# Editing an antibody Fv against ribonuclease VapC

Target, ribonuclease VapC: MTRVCLDTSAYSNYRRGQPAVVDEIDRADWIGVPCVVLGEIWAGFMAGRRAERNVAELEEFLVDPVVEVLPIDREVARIYGEIVTDLRHKGRRLPTNDIWIAAAAARAGASVLTFDAHFLEVDRVGAHVLAP

Starting Fv: VH: QVQLVQSGGGLVKPGGSLRLSCAASGFRFGRRRVSWIRQAPGKGLEWVSDIRGIRGVIEYADFVKGRLTISRDNVKNSMYLHMNSLRVEDTAVYYCARFHNPANVWGQGTLVTVSA VL: EIVMTQSPGTLSLSPGETATLSCRASQMLDDDYLAWYQQRRGQAPRLLIYGASDRSTDTPDRFRGSGSGTDFILTISRLEPEDFAVYYCQYDDGPVITFGQGTKLEIK

Structure prediction before any mutation:
Amino acid sequence: MTRVCLDTSAYSNYRRGQPAVVDEIDRADWIGVPCVVLGEIWAGFMAGRRAERNVAELEEFLVDPVVEVLPIDREVARIYGEIVTDLRHKGRRLPTNDIWIAAAAARAGASVLTFDAHFLEVDRVGAHVLAP
Amino acid sequence: QVQLVQSGGGLVKPGGSLRLSCAASGFRFGRRRVSWIRQAPGKGLEWVSDIRGIRGVIEYADFVKGRLTISRDNVKNSMYLHMNSLRVEDTAVYYCARFHNPANVWGQGTLVTVSA
Amino acid sequence: EIVMTQSPGTLSLSPGETATLSCRASQMLDDDYLAWYQQRRGQAPRLLIYGASDRSTDTPDRFRGSGSGTDFILTISRLEPEDFAVYYCQYDDGPVITFGQGTKLEIK
Repeated sequence: MTRVCLDTSAYSNYRRGQPAVVDEIDRADWIGVPCVVLGEIWAGFMAGRRAERNVAELEEFLVDPVVEVLPIDREVARIYGEIVTDLRHKGRRLPTNDIWIAAAAARAGASVLTFDAHFLEVDRVGAHVLAP
Repeated sequence: QVQLVQSGGGLVKPGGSLRLSCAASGFRFGRRRVSWIRQAPGKGLEWVSDIRGIRGVIEYADFVKGRLTISRDNVKNSMYLHMNSLRVEDTAVYYCARFHNPANVWGQGTLVTVSA
Repeated sequence: EIVMTQSPGTLSLSPGETATLSCRASQMLDDDYLAWYQQRRGQAPRLLIYGASDRSTDTPDRFRGSGSGTDFILTISRLEPEDFAVYYCQYDDGPVITFGQGTKLEIK
């Protein structure tokens, strides 16, 4: 059973039709979309005149029964703290939103589907890093 | 592994009917935009119709006007083009294609010939 | 309604040369939905370029998409015998899909 959480790069490339991420999403049995990822996607829409089409495409993606929006709850927040502490001990840094994405994926028992190799530095969660 | 296999087609007289079939393997039709695209002899590619997403939203090119009808059977993982009231100008190779922005998987094509 | 016009209609070149194929739109396009296809004689089309400039899986690096807005170019460097085919640009205007009329690349 394949369970993946998307970061923003995965969704953006999926929308553009990048073959590798399209195939991975088609094969997944469950897809998590952390709420911070939705925030980043939505912020991108506000920058352009394509907002109506982009919103419709996102809504169509989100109504798929295998797609679940992942909130930040107390357990995600606790896992976030564990990841931050682990990265500090290793002398590593990730953008704050990437840590929230990793925490949400860990909470959901899923791996992170991404184009960003930085996720490989998070021991708490698996990552599937795609080549551009 | 991901492929589209087409069947149906053949010779039919004007006014006749045919059903074209497109079977998928390696992915589910029910989640994707799947399209019919045709190519008349010696001519370019022309979009005919598609059905997309879980909700099965259907769109047709203007020239279709009720004569060609698309349908999808998610149990058989297959798509069909129901062709009625065929005209000589409908003579073409008909391709099915998986569309997610670009058409990244194509069937082998099925020839439909409409002649008296 | 968007019209995609390809030029030239036919381009005659020899192996090893560089081909430049043009696709012009009647109005400003979103580059993310612009694609190029190759169709060899007797075969289904295959995707070469998506998002105006990104090569699809197994597209050789001698194929390069460029341009934006209303003017798009497919450049094929160091032509191989198998590259002599018909090329189509395509735009997805959601819900309508539009193809250019094609450019035939033939051996001189």

The site on VapC was largely helical and highly charged. Target Arg15, Arg16, Arg50 and Arg53 faced an aspartate-rich light chain, while target Asp23, Asp26 and Asp64 faced heavy-chain arginines. Heavy CDR-H3 lay against the target stretch from Tyr14 to Val22.

All structures and binding effects here were computed, and none was measured. Residues are numbered sequentially along each chain. Each mutant was compared with the parent, the best design so far, and its edits were discarded unless stated otherwise.

## 1. Heavy His100Met

Heavy His100, in CDR-H3, hydrogen-bonded to the backbone of target Tyr14 and packed against Tyr14 and Val22. The predicted verdict was strongly destabilizing for binding. No reliable pose emerged, perhaps because methionine lacks histidine's hydrogen-bonding ring.

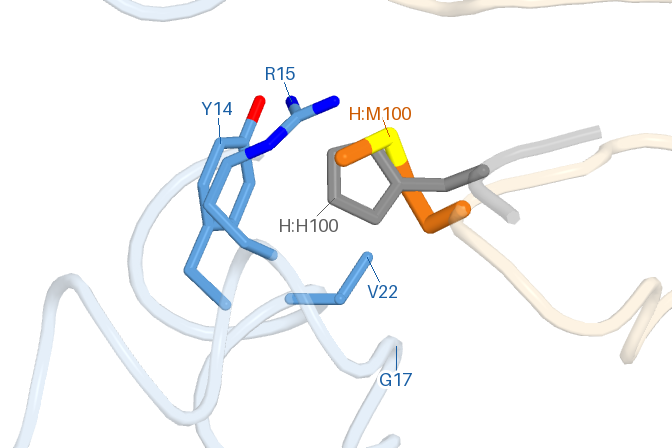
Heavy His100Met beside target Tyr14, Arg15, Gly17 and Val22, with the old side chain gray, the new orange and target residues blue. Only one of the repeated predictions is pictured each time, with dashes for its possible hydrogen bonds; a bond that most other predictions lack is treated as absent in the text.

## 2. Heavy Ala103Asn, light Gly94Phe

Heavy Ala103 made no steady contact, and light Gly94, in CDR-L3, grazed target Arg53. Predicted binding held steady. Heavy Asn103 stayed unengaged, while light Phe94 packed on Arg53, a gain possibly offset by light Asp32 losing its salt bridge to target Arg15.

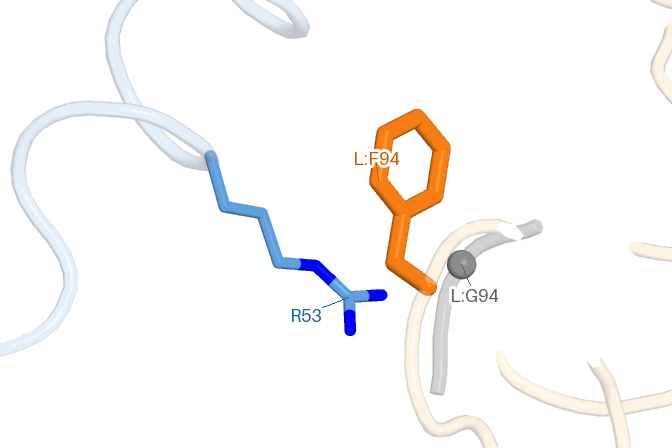
Light Gly94Phe beside target Arg53.

## 3. Light Asp30Phe/Asp93Thr

Light Asp30, in CDR-L1, rested against target Arg50, and light Asp93 brushed target Arg53. The pair seemed highly unfavorable to modelled binding. The pose became uncertain, plausibly because negative charge was removed opposite an arginine-rich surface.

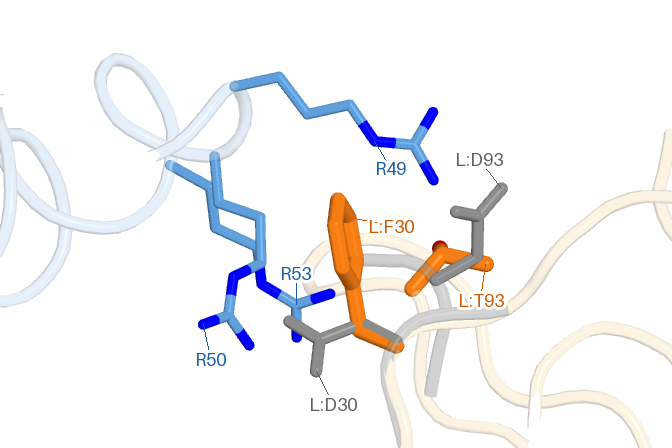
Light Asp30Phe/Asp93Thr laid onto the parent's pose, near target Arg49, Arg50 and Arg53.

## 4. Heavy Phe27Asn/Ile54Ala, light Gly94Phe

Heavy Phe27 grazed target Asp26, heavy Ile54 packed on target Asp64 and Pro65, and light Gly94 grazed target Arg53. The edits were predicted to stabilize binding, and this mutant became the parent. Heavy Asn27 only brushed target Arg27, and heavy Ala54 kept isoleucine's partners. Light Phe94 covered target Arg53, Ala56 and Glu57; that added surface may have helped, though no edit was isolated.

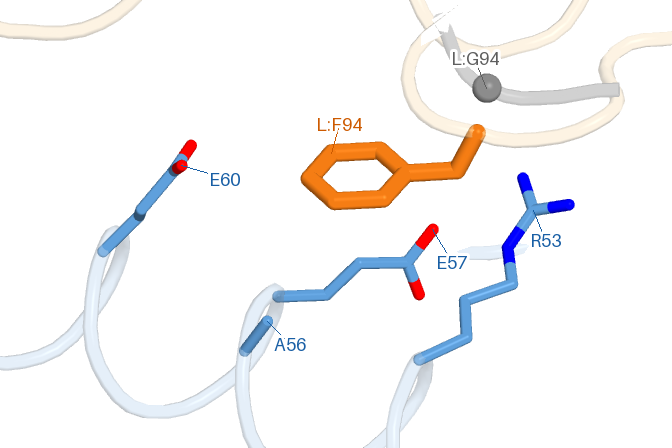
Light Gly94Phe beside target Arg53, Ala56, Glu57 and Glu60.

## 5. Light Tyr50Thr/Tyr91Phe/Phe94Met

Light Tyr50, a framework residue, lay on target Gly17, Gln18 and Pro19. Light Tyr91 grazed target Arg50, and light Phe94 covered its new patch. Predicted binding deteriorated sharply. No dependable pose remained, possibly because the rings at 50 and 94 had supplied broad packing surfaces.

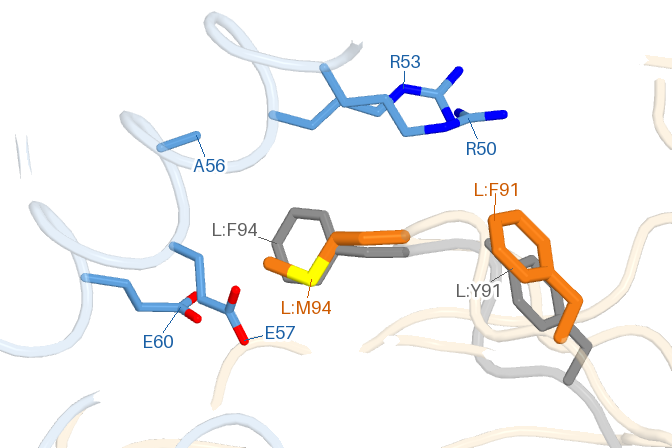
Light Tyr91Phe/Phe94Met near target Arg50, Arg53, Ala56, Glu57 and Glu60.

## 6. Heavy Arg55Met, light Asp32Tyr

Heavy Arg55, in CDR-H2, packed on target Val63, and light Asp32 formed a salt bridge with target Arg16. In this parent, the edits appeared unfavorable to computed binding. Heavy Met55 scarcely reached Val63, and light Tyr32 packed on Arg16 without pairing its charge. Heavy Asn101 also lost hold of Arg16, suggesting a wider disturbance there.

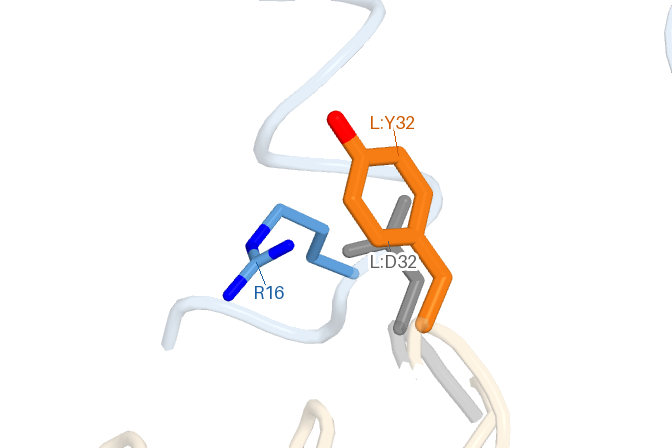
Light Asp32Tyr beside target Arg16.

## 7. Heavy Arg52Phe, light Gly51Leu/Asp92Ser

Heavy Arg52 formed a salt bridge with target Glu60, and light Asp92 another with target Arg53. Light Gly51 grazed target Arg16. The model judged the mutant strongly destabilizing for binding. Heavy Phe52 still packed on Glu60 and light Leu51 on Arg16, but light Ser92 hardly met Arg53. Losing both original salt bridges probably mattered, although light Asp31 and Asp93 took up Arg53.

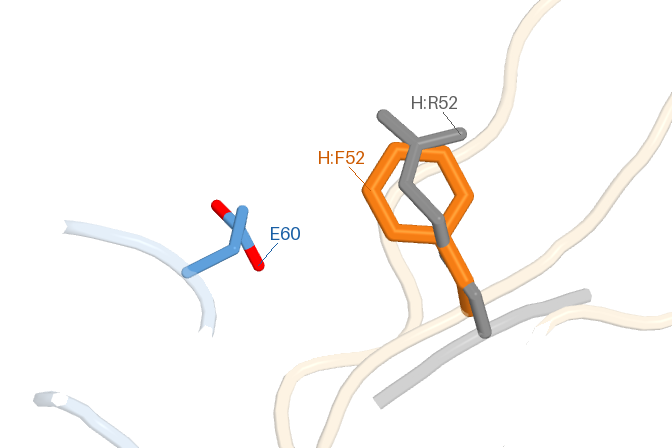
Heavy Arg52Phe beside target Glu60.

## 8. Light Met28Gln/Tyr50His

Light Met28 brushed target Arg49, and light Tyr50 lay along target Gly17 to Pro19. Expected binding declined. Neither replacement made steady contact, the pose shifted, and heavy Asn101 lost its hydrogen bonds to the target backbone. Tyrosine's larger ring may have helped seat the Fv.

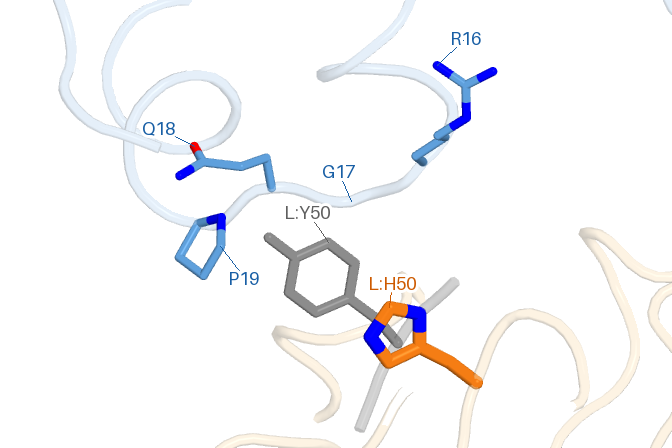
Light Tyr50His near target Arg16, Gly17, Gln18 and Pro19.

## 9. Heavy Arg98Lys, light Phe94Asp

Heavy Arg98 paired with target Asp26, and light Phe94 covered target Arg53, Ala56 and Glu57. The edits seemed inconsequential for predicted binding. Heavy Lys98 preserved the charge and the salt bridge. Light Asp94 packed only on Arg53, so the ring was apparently dispensable in this combination.

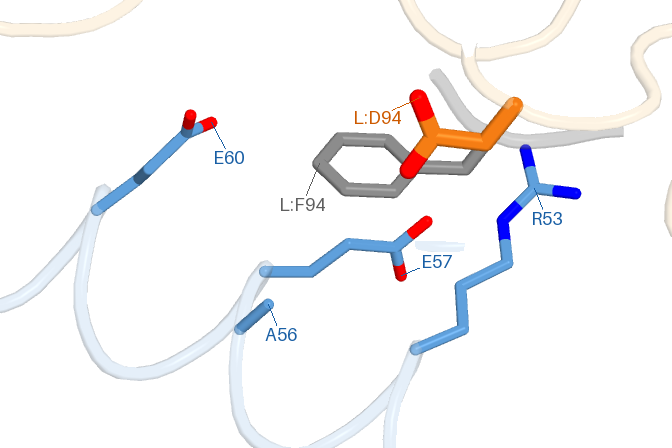
Light Phe94Asp near target Arg53, Ala56, Glu57 and Glu60.

## 10. Heavy Arg98Leu, light Asp32Glu/Tyr50Asp

Heavy Arg98 and light Asp32 formed salt bridges with target Asp26 and Arg16, respectively, and light Tyr50 lay on target Gly17 to Pro19. The computed verdict was severely destabilizing for binding. No trustworthy pose was found. Leucine cannot pair with an acid, and aspartate cannot match tyrosine's surface; either could have contributed.

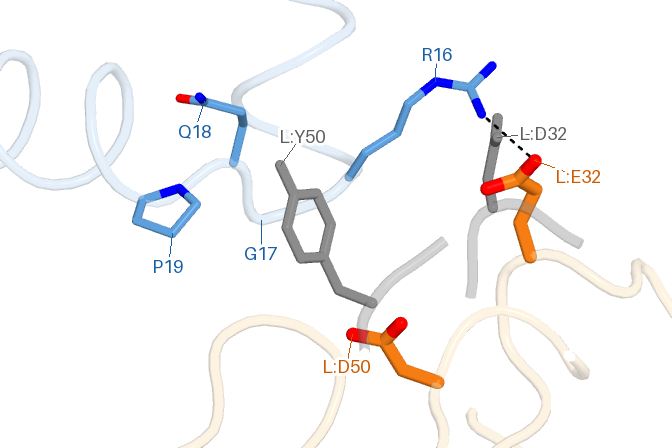
Light Asp32Glu/Tyr50Asp near target Arg16, Gly17, Gln18 and Pro19.

## 11. Heavy Arg55Tyr, light Tyr91Trp/Asp93Ala

Heavy Arg55 packed on target Val63. Light Tyr91 grazed target Arg50, with which light Asp93 formed a salt bridge. Modelled binding deteriorated. Heavy Tyr55 reached target Pro65 as well, but both light-chain replacements merely brushed target Arg53. The lost bridge, and heavy Asn101's lost backbone hydrogen bonds, likely outweighed the extra packing.

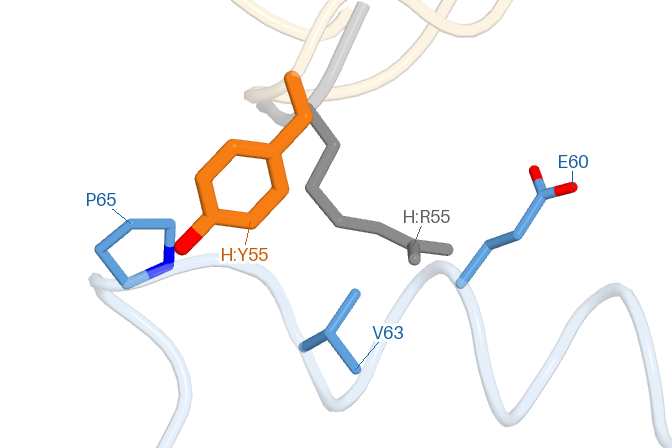
Heavy Arg55Tyr beside target Glu60, Val63 and Pro65.

## 12. Heavy Asn27Phe

Heavy Asn27, in CDR-H1, only brushed target Arg27. Restoring phenylalanine appeared favorable to predicted binding, and the mutant became the parent. Heavy Phe27 made no steady target contact, so its effect was presumably indirect, perhaps through supporting the loop. Elsewhere, heavy Ala54 gained a backbone hydrogen bond to target Asp64, while heavy Arg31 lost its salt bridge there.

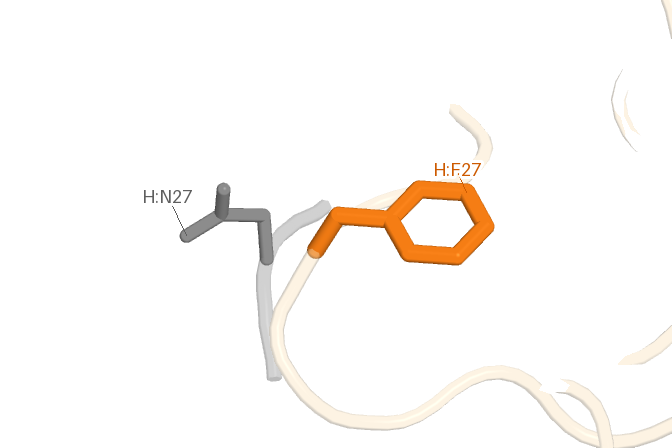
Heavy Asn27Phe, with the old binder laid onto the new pose and no target residue close enough to draw.

## 13. Heavy Arg32His, light Phe94Gln

Heavy Arg32 formed a salt bridge with target Asp26, and light Phe94 now spanned target Arg53, Ala56, Glu57 and Glu60. The prediction was strongly destabilizing for binding. Heavy His32 hydrogen-bonded to Asp26, and light Gln94 to Arg53. Since position 94 had tolerated aspartate in mutant 9, the lost charge at heavy 32 was the likelier cause.

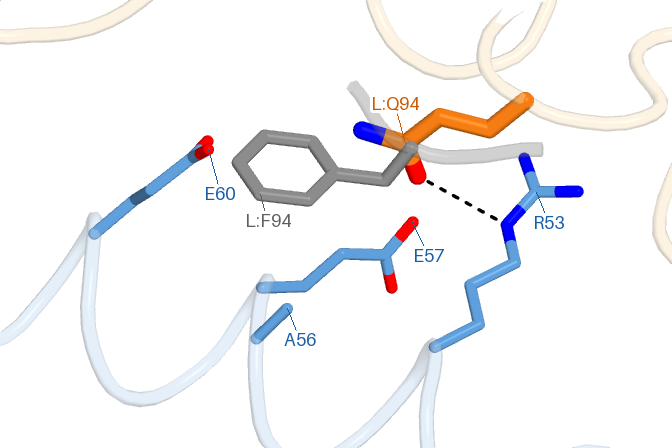
Light Phe94Gln near target Arg53, Ala56, Glu57 and Glu60.

## 14. Heavy Arg32Ser, light Asp32His/Phe94Arg

Heavy Arg32 paired with target Asp26, light Asp32 paired with target Arg16, and light Phe94 covered the patch around target Ala56. Computed binding weakened. Heavy Ser32 scarcely reached Asp26, and light His32 hydrogen-bonded to Arg16. Light Arg94 formed salt bridges with target Glu57 and Glu60, which apparently did not repay those lost.

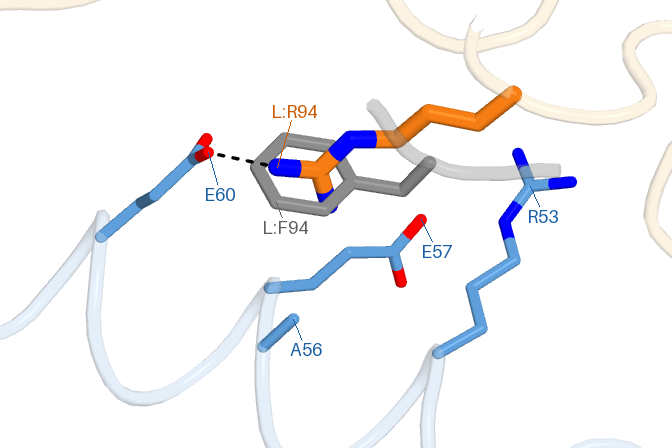
Light Phe94Arg near target Arg53, Ala56, Glu57 and Glu60.

## 15. Heavy Pro102Met/Ala103Asn

Neither of these CDR-H3 residues made steady target contact. The pair seemed highly favorable to modelled binding, and the mutant became the parent. Heavy Met102 packed on target Arg16, Gly17 and Gln18 and made a backbone-to-backbone hydrogen bond with Arg16. Heavy Asn103 bonded to the Gly17 backbone, while light Asp32 let go of Arg16. Removing proline frees a backbone NH and may have let the loop settle, enabling the asparagine that had been idle in mutant 2.

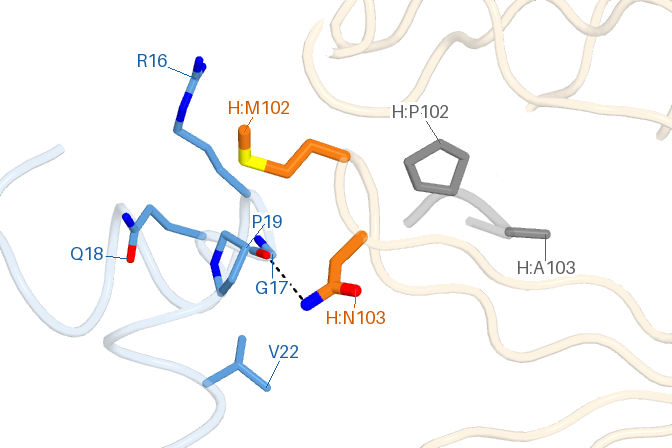
Heavy Pro102Met/Ala103Asn near target Arg16, Gly17, Gln18, Pro19 and Val22, with the old binder laid onto the new pose.

## 16. Light Leu29Gly/Asp32Ser

Light Leu29 grazed target Arg49 and Arg50, and light Asp32 no longer made steady contact. The edits were predicted to destabilize binding greatly. Local contacts were unchanged and did not explain this, although heavy Arg32 and Arg55 lost packing. Glycine may have loosened CDR-L1.

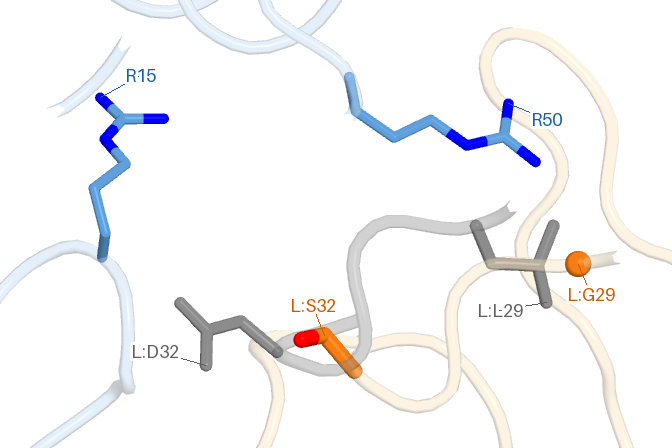
Light Leu29Gly/Asp32Ser near target Arg15 and Arg50.

## The final design

Mutant 15 was the best design, carrying heavy Ile54Ala/Pro102Met/Ala103Asn and light Gly94Phe. Its predicted binding was far better than the starting Fv's, and its modelled interface was confident.

Final Fv: VH: QVQLVQSGGGLVKPGGSLRLSCAASGFRFGRRRVSWIRQAPGKGLEWVSDIRGARGVIEYADFVKGRLTISRDNVKNSMYLHMNSLRVEDTAVYYCARFHNMNNVWGQGTLVTVSA VL: EIVMTQSPGTLSLSPGETATLSCRASQMLDDDYLAWYQQRRGQAPRLLIYGASDRSTDTPDRFRGSGSGTDFILTISRLEPEDFAVYYCQYDDFPVITFGQGTKLEIK

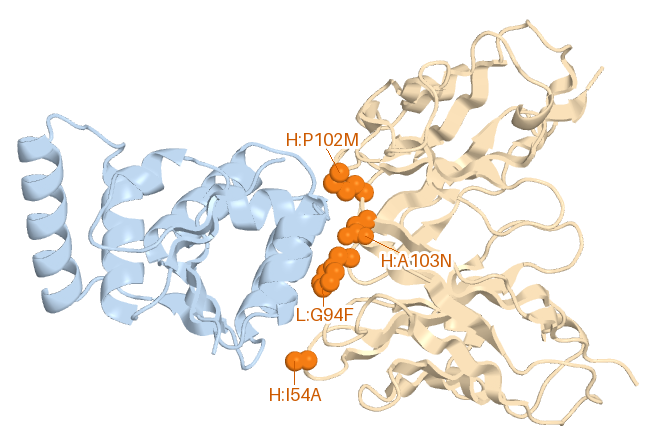
The final complex, with VapC pale blue, the Fv pale orange and side chains differing from the start as orange spheres.

## What VapC wants from a binder

The predictions favored a CDR-H3 that gripped the target backbone from Tyr14 to Gly17, using histidine at heavy 100, asparagine at 101, and methionine with asparagine at 102 and 103. Around it they favored matched charges: heavy Arg32 and Arg52 against target Asp26 and Glu60, and light Asp30, Asp92 and Asp93 against target Arg15, Arg53 and Arg50. Phenylalanine suited heavy 27, light Tyr33 bonded to target Arg15 and Glu57, and light Phe94 added packing without appearing essential.

Mutants that removed these charges, replaced light Tyr50 or put glycine into CDR-L1 all fared worse in the predictions. Those edits came in combinations, so individual blame remained uncertain, but the models argued against trading a salt bridge for extra packing.